# A minibinder against a DM13 domain-containing protein

The target is a DM13 domain-containing protein from Bruchini, and the sequence shown may be just one of its domains. The binding site spans strands and loops that mix aliphatic and aromatic side chains with polar and charged ones.

Target sequence: MAVNAGSPKKYTHYYWRDYTGEVPCDAVVGGHDELNRTTYIGQGVALNNDYYSLSPLTIVEGEKVQRAPLWGYGMEVVQTRILCVTSPYPDKWIATNSKKLVADTVDEQLVLGGIEGSKHDNNVRYDLNIGRAKVGDKLITGKIITHDTYNSVLYVVDGWQAQEVQEFEVLVANN

Starting minibinder, 76 residues: MDVKVEPIEDVTVTPEEDKVRVEVPNAKKGDKVLIIVEAEDGLLAKLFEMDGGSKTGEFDVDDGDVTANVYRVKRR

Computed backbone of the complex, before any changes:
Amino acid sequence: MAVNAGSPKKYTHYYWRDYTGEVPCDAVVGGHDELNRTTYIGQGVALNNDYYSLSPLTIVEGEKVQRAPLWGYGMEVVQTRILCVTSPYPDKWIATNSKKLVADTVDEQLVLGGIEGSKHDNNVRYDLNIGRAKVGDKLITGKIITHDTYNSVLYVVDGWQAQEVQEFEVLVANN
Amino acid sequence: MDVKVEPIEDVTVTPEEDKVRVEVPNAKKGDKVLIIVEAEDGLLAKLFEMDGGSKTGEFDVDDGDVTANVYRVKRR
Repeated sequence: MAVNAGSPKKYTHYYWRDYTGEVPCDAVVGGHDELNRTTYIGQGVALNNDYYSLSPLTIVEGEKVQRAPLWGYGMEVVQTRILCVTSPYPDKWIATNSKKLVADTVDEQLVLGGIEGSKHDNNVRYDLNIGRAKVGDKLITGKIITHDTYNSVLYVVDGWQAQEVQEFEVLVANN
Repeated sequence: MDVKVEPIEDVTVTPEEDKVRVEVPNAKKGDKVLIIVEAEDGLLAKLFEMDGGSKTGEFDVDDGDVTANVYRVKRR
């Protein structure tokens, strides 16, 4: 089993595996679809004209194309990876919102889900955390961007576009 | 969005004590290349435009093993 360190994992026990269509036994549950079937947490690379992203996303087993939220759209990704964990403890999700994420996680170790930035200015870059929220009958995993202490936003793909979500859960390490 | 992204495997990664250098070999002039470096303490990324020769990106890292993933960015 290859361990791919897609983000700093000192003391978190989370790691990324390449995803080729089969869900490994240690995959992290991300949520569920509209028929309450389990979905998983993925990561993939996408770009548009202005931005690049290595982004968290939702993996639905059996779907051949994965899409990540990128500035308003669900963008097809390459090199999908799936989040796995070696810890015996349950995954820890903290309910929070756009204004309180930093305060609610001050004593937590956030799981790093990716990075994105501007294609035009290498100084414009964001670390991405992993979040999820209910959208209709689904629980969808996506990316969290923190712009400042009181402004964090979850983006998820549902349908053809990315949806901005202000109330959500964030994945933290359960040590 | 009509951007095609392809992984590049023929790259040279040279670790040094406080940085890593990622050399992307000769690519078509006008291609764009995204380099993502995965280190123990974080992620780093840079985008370059190729000018017909090889290109080297430098990334400040503290230590430990790093993985560099490099992607060619094409337009349709």

All structures and binding outcomes described here are computed rather than measured.

The starting binder meets the target mainly through strands 1, 4, 5 and 7. Most contacts are side-chain packing, supplemented by hydrogen bonds and a salt bridge from binder Glu38 to target Arg81. Each variant makes one swap in the baseline, the best design so far, and is compared with it.

## Strand 4, the following loop and the N-terminus

I36W, on binder strand 4, is predicted to be severely damaging. The original isoleucine rests against target Leu54, whereas with tryptophan the model cannot place the binder reliably. There are no new contacts to interpret, but the indole ring is plausibly too bulky for this space. Binder Ile36 stays.

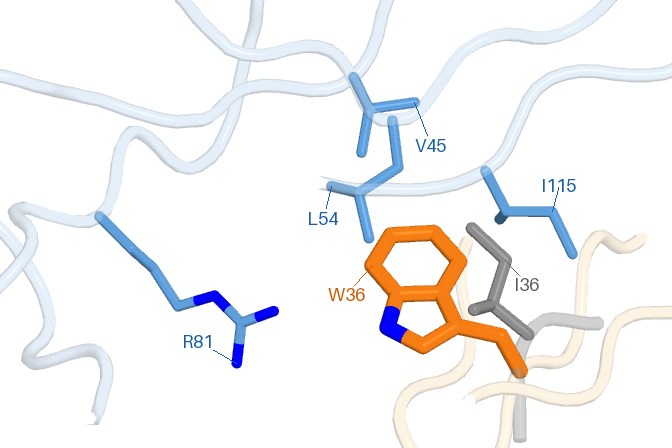
The I36W swap with target Val45, Leu54, Arg81 and Ile115, showing the old side chain in gray, the new one in orange and target residues in blue. The close-ups each come from a single predicted structure, whose polar contacts are dashed; the text goes by what most predictions agree on, which may be fewer bonds.

E40P, in the loop after strand 4, leaves computed binding about the same. The glutamate only grazes target Pro8, Lys9 and Lys10, and the proline grazes Lys9. The negative charge apparently earns little from these lysines, and the swap is not kept.

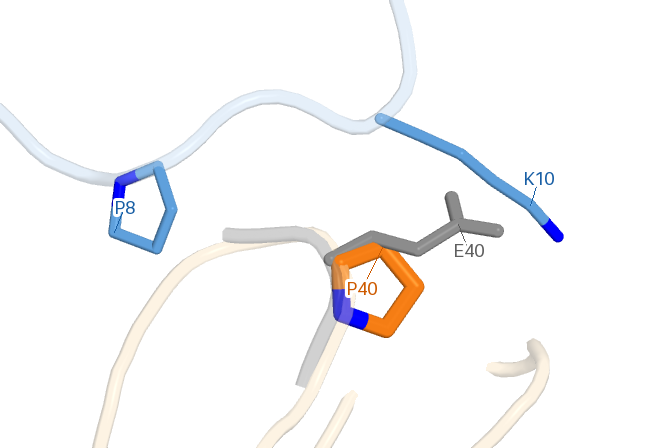
The E40P swap with target Pro8 and Lys10.

With M1N, at the binder's N-terminus, predicted affinity increases. Methionine makes marginal contact with target Asn49, and the smaller, polar asparagine makes equally marginal contact with target Met75. These contacts do not explain the gain. The variant becomes the baseline.

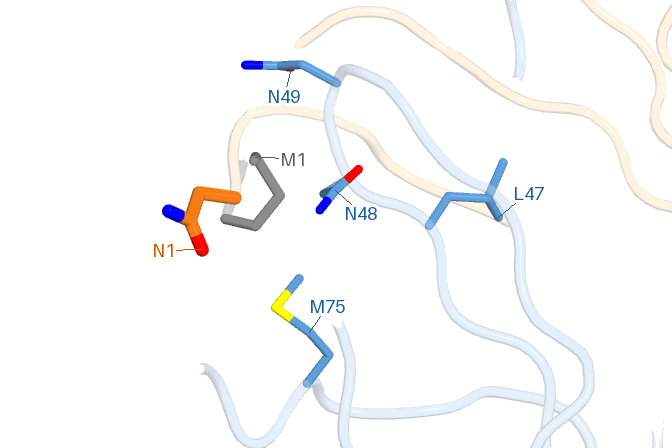
The M1N swap with target Leu47, Asn48, Asn49 and Met75.

I36D, back on strand 4, makes the design far less likely to bind, by the model. The isoleucine's fit against target Leu54 gives way to a complex with no dependable arrangement. A likely cause is the cost of stripping water from a carboxylate beside a nonpolar surface. The swap is discarded.

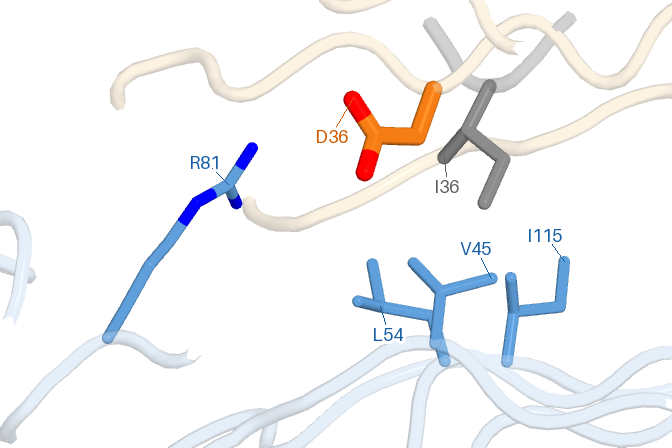
The I36D swap with target Val45, Leu54, Arg81 and Ile115.

## Strands 4 and 5 and their connecting loop

L47F, on binder strand 5, is predicted to be advantageous. The binder's leucine lies against target Lys119. Phenylalanine keeps that contact and also reaches target Leu47, Asn49, Asp50, Tyr51, Tyr52 and Ser118, with a backbone hydrogen bond to target Asn122. The binder shifts, bringing its Lys32 against target Lys119, its Leu34 against target Leu47 and its Val73 against target Asn48.

The broad, flat ring seems to fill a tyrosine-bordered space that leucine leaves open. The baseline now carries M1N/L47F.

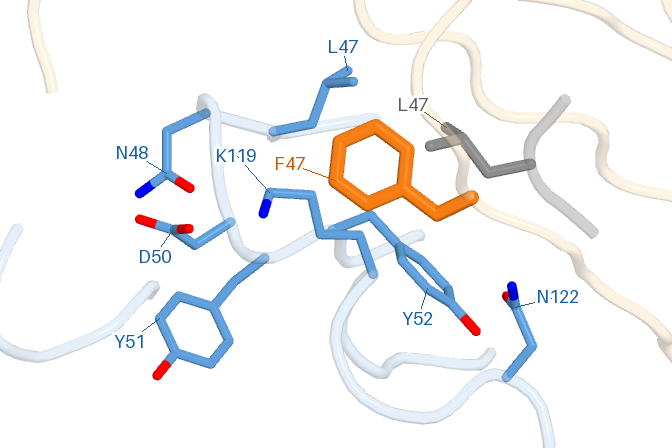
The binder's L47F swap with target Leu47, Asp50, Tyr51, Tyr52, Lys119 and Asn122.

E40P, repeated on this baseline, is predicted to be tolerated, with no clear gain. A faint contact with target Lys9 is exchanged for one with target Tyr11. The loop appears to accept proline's restricted backbone without profiting from it, and binder Glu40 remains.

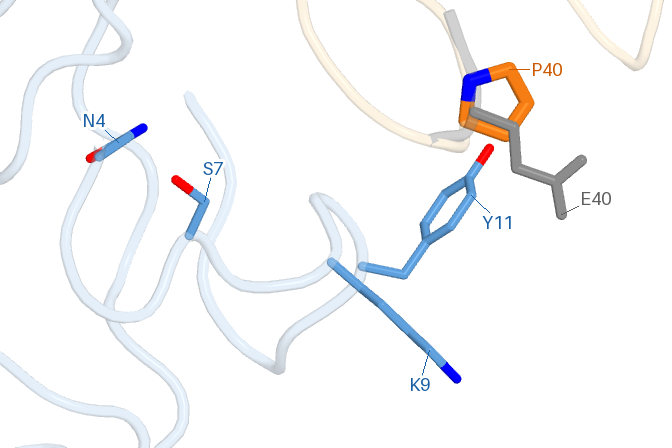
The E40P swap with target Asn4, Ser7, Lys9 and Tyr11.

After D41Y, at the next loop position, predicted affinity is essentially unchanged. Aspartate skims target Lys9, while tyrosine skims target Gly6, Lys10 and Tyr11. The ring seems to find no surface to settle on, and the swap is not carried forward.

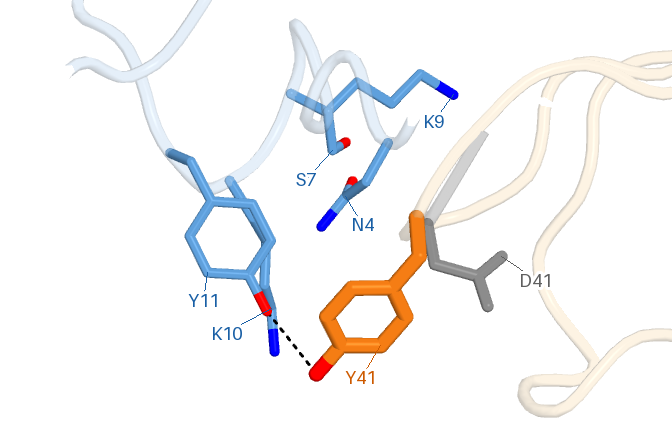
The D41Y swap with target Asn4, Ser7, Lys9, Lys10 and Tyr11.

With F47K, on strand 5, computed binding goes down sharply. Lysine retains the packing against target Lys119 and the backbone hydrogen bond to target Asn122, but loses the ring's other contacts, including target Tyr51 and Tyr52. It also places a positive charge near that of Lys119.

The binder moves, separating its Leu34 from target Leu47, its Ala45 from target Ile115 and its Val73 from target Asn48. A new backbone hydrogen bond between binder Leu43 and target Arg125 does not compensate. Lost packing and charge repulsion probably both contribute, and binder Phe47 is retained.

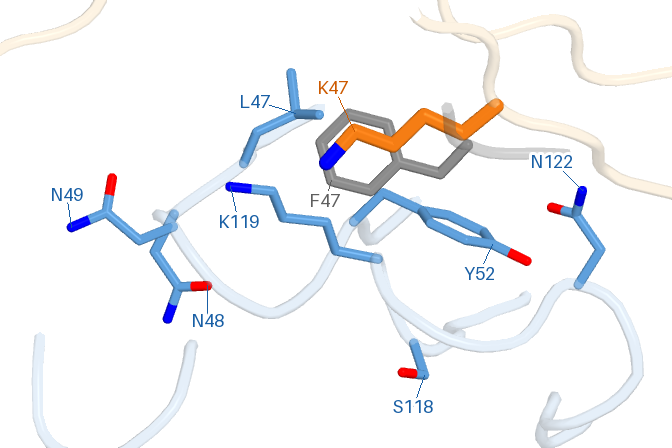
The binder's F47K swap with target Leu47, Asn49, Tyr52, Ser118, Lys119 and Asn122.

E40D, which shortens the acidic side chain in the loop, is predicted to be neutral. Glutamate brushes target Lys9, and aspartate brushes target Pro8 and Lys10. As with proline, the result suggests that this position contributes little, and the baseline stands.

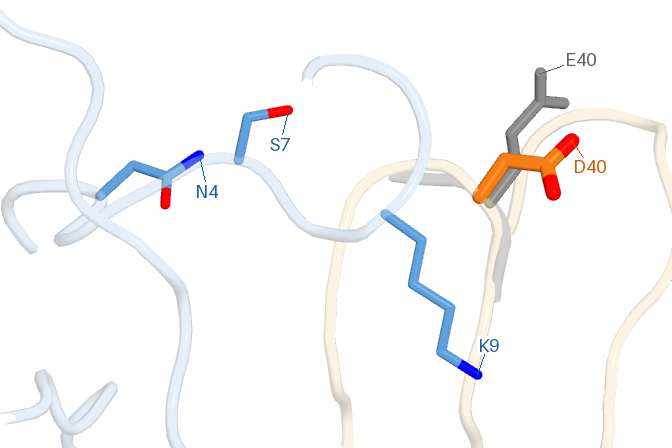
The E40D swap with target Asn4, Ser7 and Lys9.

With I36T, on strand 4, predicted affinity decreases. Isoleucine sits firmly on target Leu54, whereas threonine only just reaches Leu54 and target Ile115. As the binder shifts, its Lys32 trades target Lys119 for target Leu47, its Leu34 gains target Val45 and its Glu38 gains target Leu112. Binder Val5, however, loses target Leu47 and Val78.

Threonine is branched like isoleucine but smaller and more polar. Together with the tryptophan and aspartate results, this suggests that the position needs both moderate size and nonpolar character. Binder Ile36 is kept.

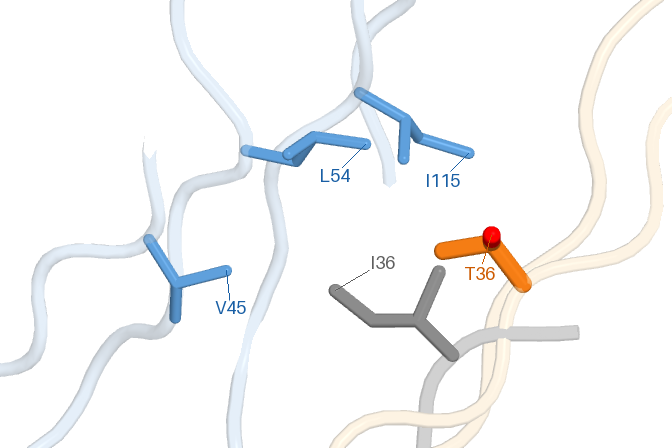
The I36T swap with target Val45, Leu54 and Ile115.

## Strand 7

V73R, on binder strand 7, gives a design that is more likely to bind, by the model. Valine lies against target Leu47 and Asn48. Arginine preserves both contacts and adds hydrogen bonds to the backbone of target Leu47 and to target Asn49. The complex adjusts, and binder Phe47 loses contact with Asn49.

Arginine probably suits this spot because its aliphatic stem replaces valine's packing while its guanidinium tip reaches polar groups beyond. The baseline becomes M1N/L47F/V73R.

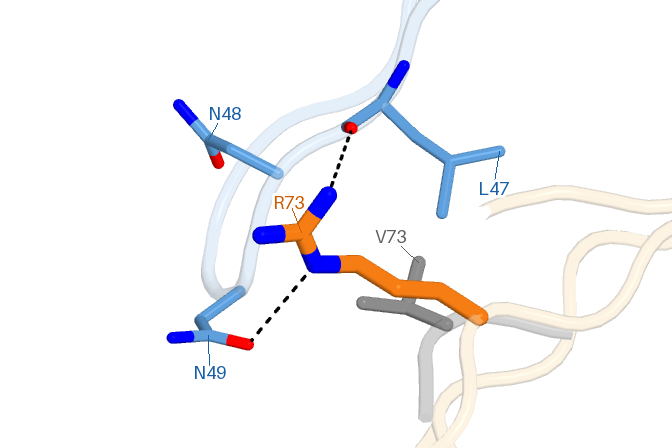
The V73R swap with target Leu47, Asn48 and Asn49.

Y71F, on the same strand, is predicted to be tolerated, with little change either way. Both rings rest on target Val45, Val78 and Gln79, but removing the hydroxyl costs the hydrogen bond to Gln79. Ring packing therefore appears to matter more than that bond. The baseline keeps its Tyr71.

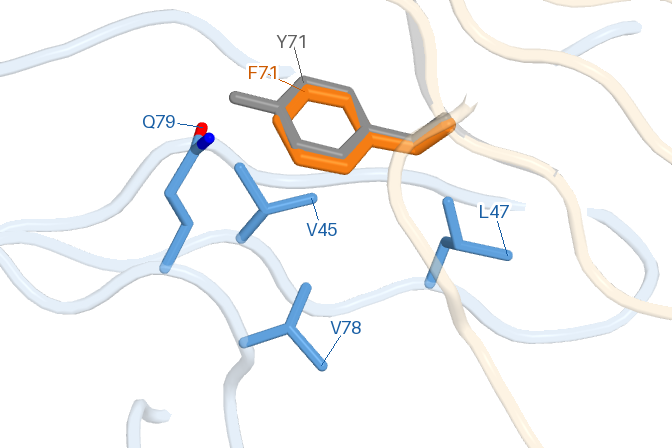
The Y71F swap with target Val45, Leu47, Val78 and Gln79.

## Strand 5 and the binder's loops

Computed binding holds steady with L44Q, on strand 5. Leucine has only glancing contact with target Ile115 and Arg125, and glutamine with Ile115. This side chain is probably too little buried against the target for its polarity to matter, and the swap is not adopted.

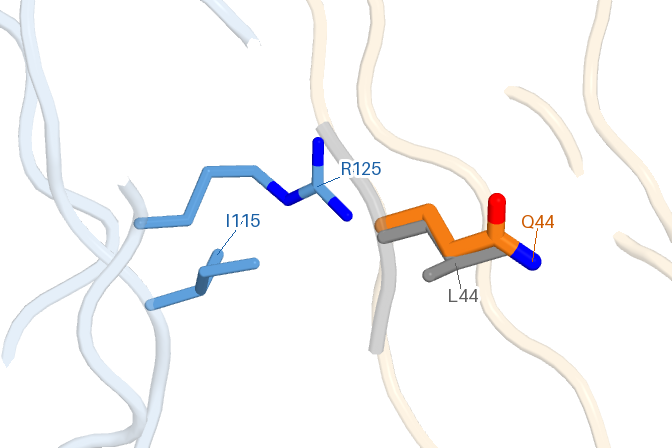
The L44Q swap with target Ile115 and Arg125.

D62T, in a binder loop, has no clear effect on predicted affinity. Neither aspartate nor threonine holds a consistent contact with the target. Binder Phe47 regains target Asn49 without evident benefit, so the baseline is unchanged.

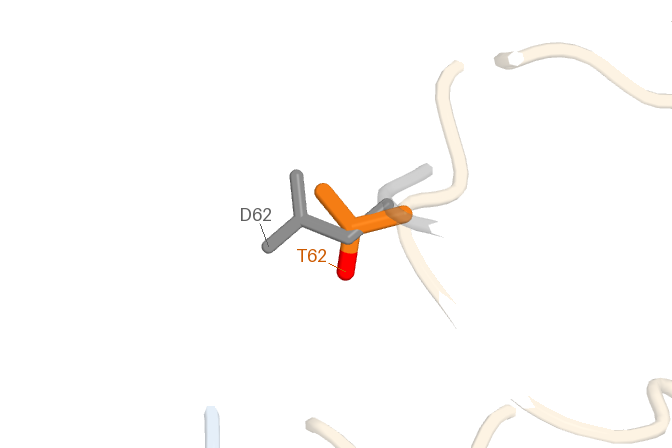
The D62T swap, with no target residue near enough to draw.

D65N, another loop swap, leaves the design about as likely to bind, by the model. The amide removes a negative charge while keeping a similar shape, and neither residue engages the target steadily. Binder Asp65 stays.

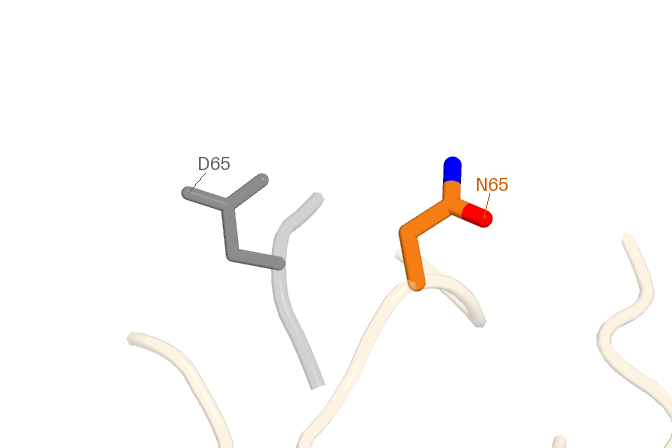
The D65N swap, with the old binder superimposed on the new pose and no target residue near enough to draw.

D51E, in the loop after strand 5, is predicted to be neutral. It lengthens the side chain and preserves the charge at a position with no persistent target contact before or after. The swap is set aside.

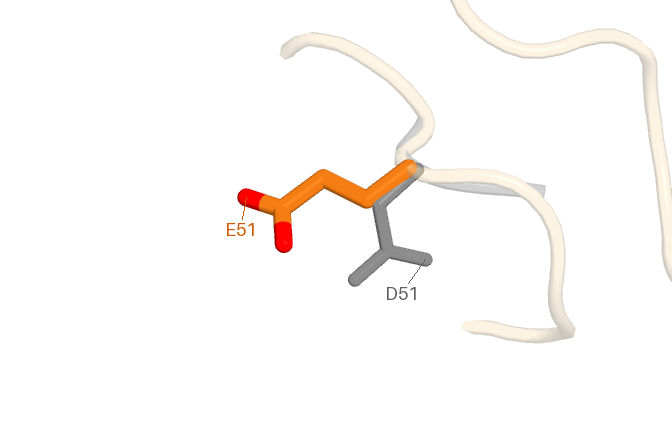
The D51E swap, with no target residue within drawing range.

With V66F, also in a binder loop, computed binding stays about level. Neither valine nor the larger ring forms a lasting contact with the target, which suggests that added nonpolar area is of little use without a partner surface. Binder Val66 remains.

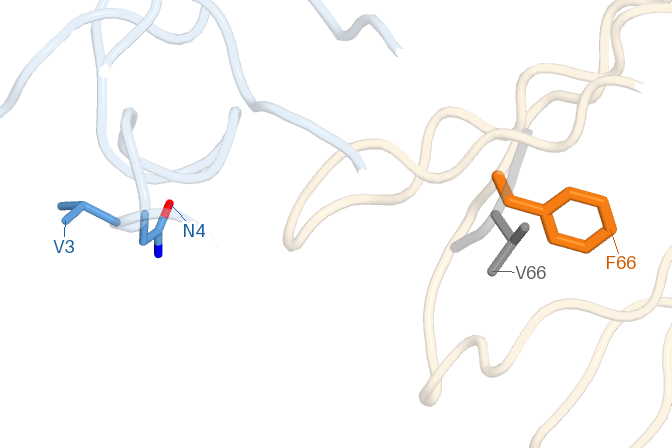
The V66F swap with target Val3 and Asn4.

## The interface as a whole

The best design carries M1N/L47F/V73R. Its predicted affinity is far higher than that of the starting binder, and its interface is modelled with confidence.

Final sequence: NDVKVEPIEDVTVTPEEDKVRVEVPNAKKGDKVLIIVEAEDGLLAKFFEMDGGSKTGEFDVDDGDVTANVYRRKRR

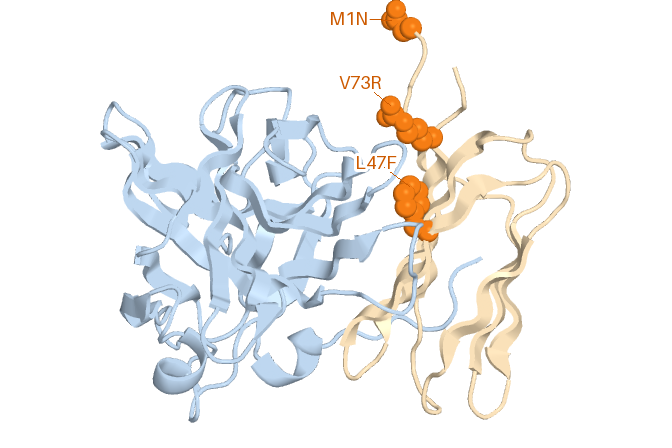
The final complex, with the target in pale blue, the binder in pale orange and side chains that differ from the start as orange spheres.

The predictions favor a largely nonpolar binding face supported by well-placed polar contacts. Binder position 47 does best with phenylalanine, whose ring meets target Tyr51, Tyr52 and Lys119. Position 36 calls for a medium-sized aliphatic side chain, here isoleucine, against target Leu54. Position 73 benefits from arginine, a long hydrogen-bond donor that engages target Leu47 through Asn49. Position 71 accepts either tyrosine or phenylalanine over target Val45, Val78 and Gln79. Asparagine is preferred to methionine at position 1, for reasons the contacts leave unclear.

Binder Val5, Leu34, Leu43 and Ala45 supply further nonpolar packing, its Lys32 and Lys46 also lean on the target, and its Glu38 pairs with target Arg81, although no variant tests these positions.

The predictions disfavor a very bulky, acidic or small polar residue at binder position 36, and lysine at position 47 beside target Lys119. The swaps at binder positions 40, 41, 44, 51, 62, 65 and 66, where contact is faint or absent, offer no clear gain in predicted affinity.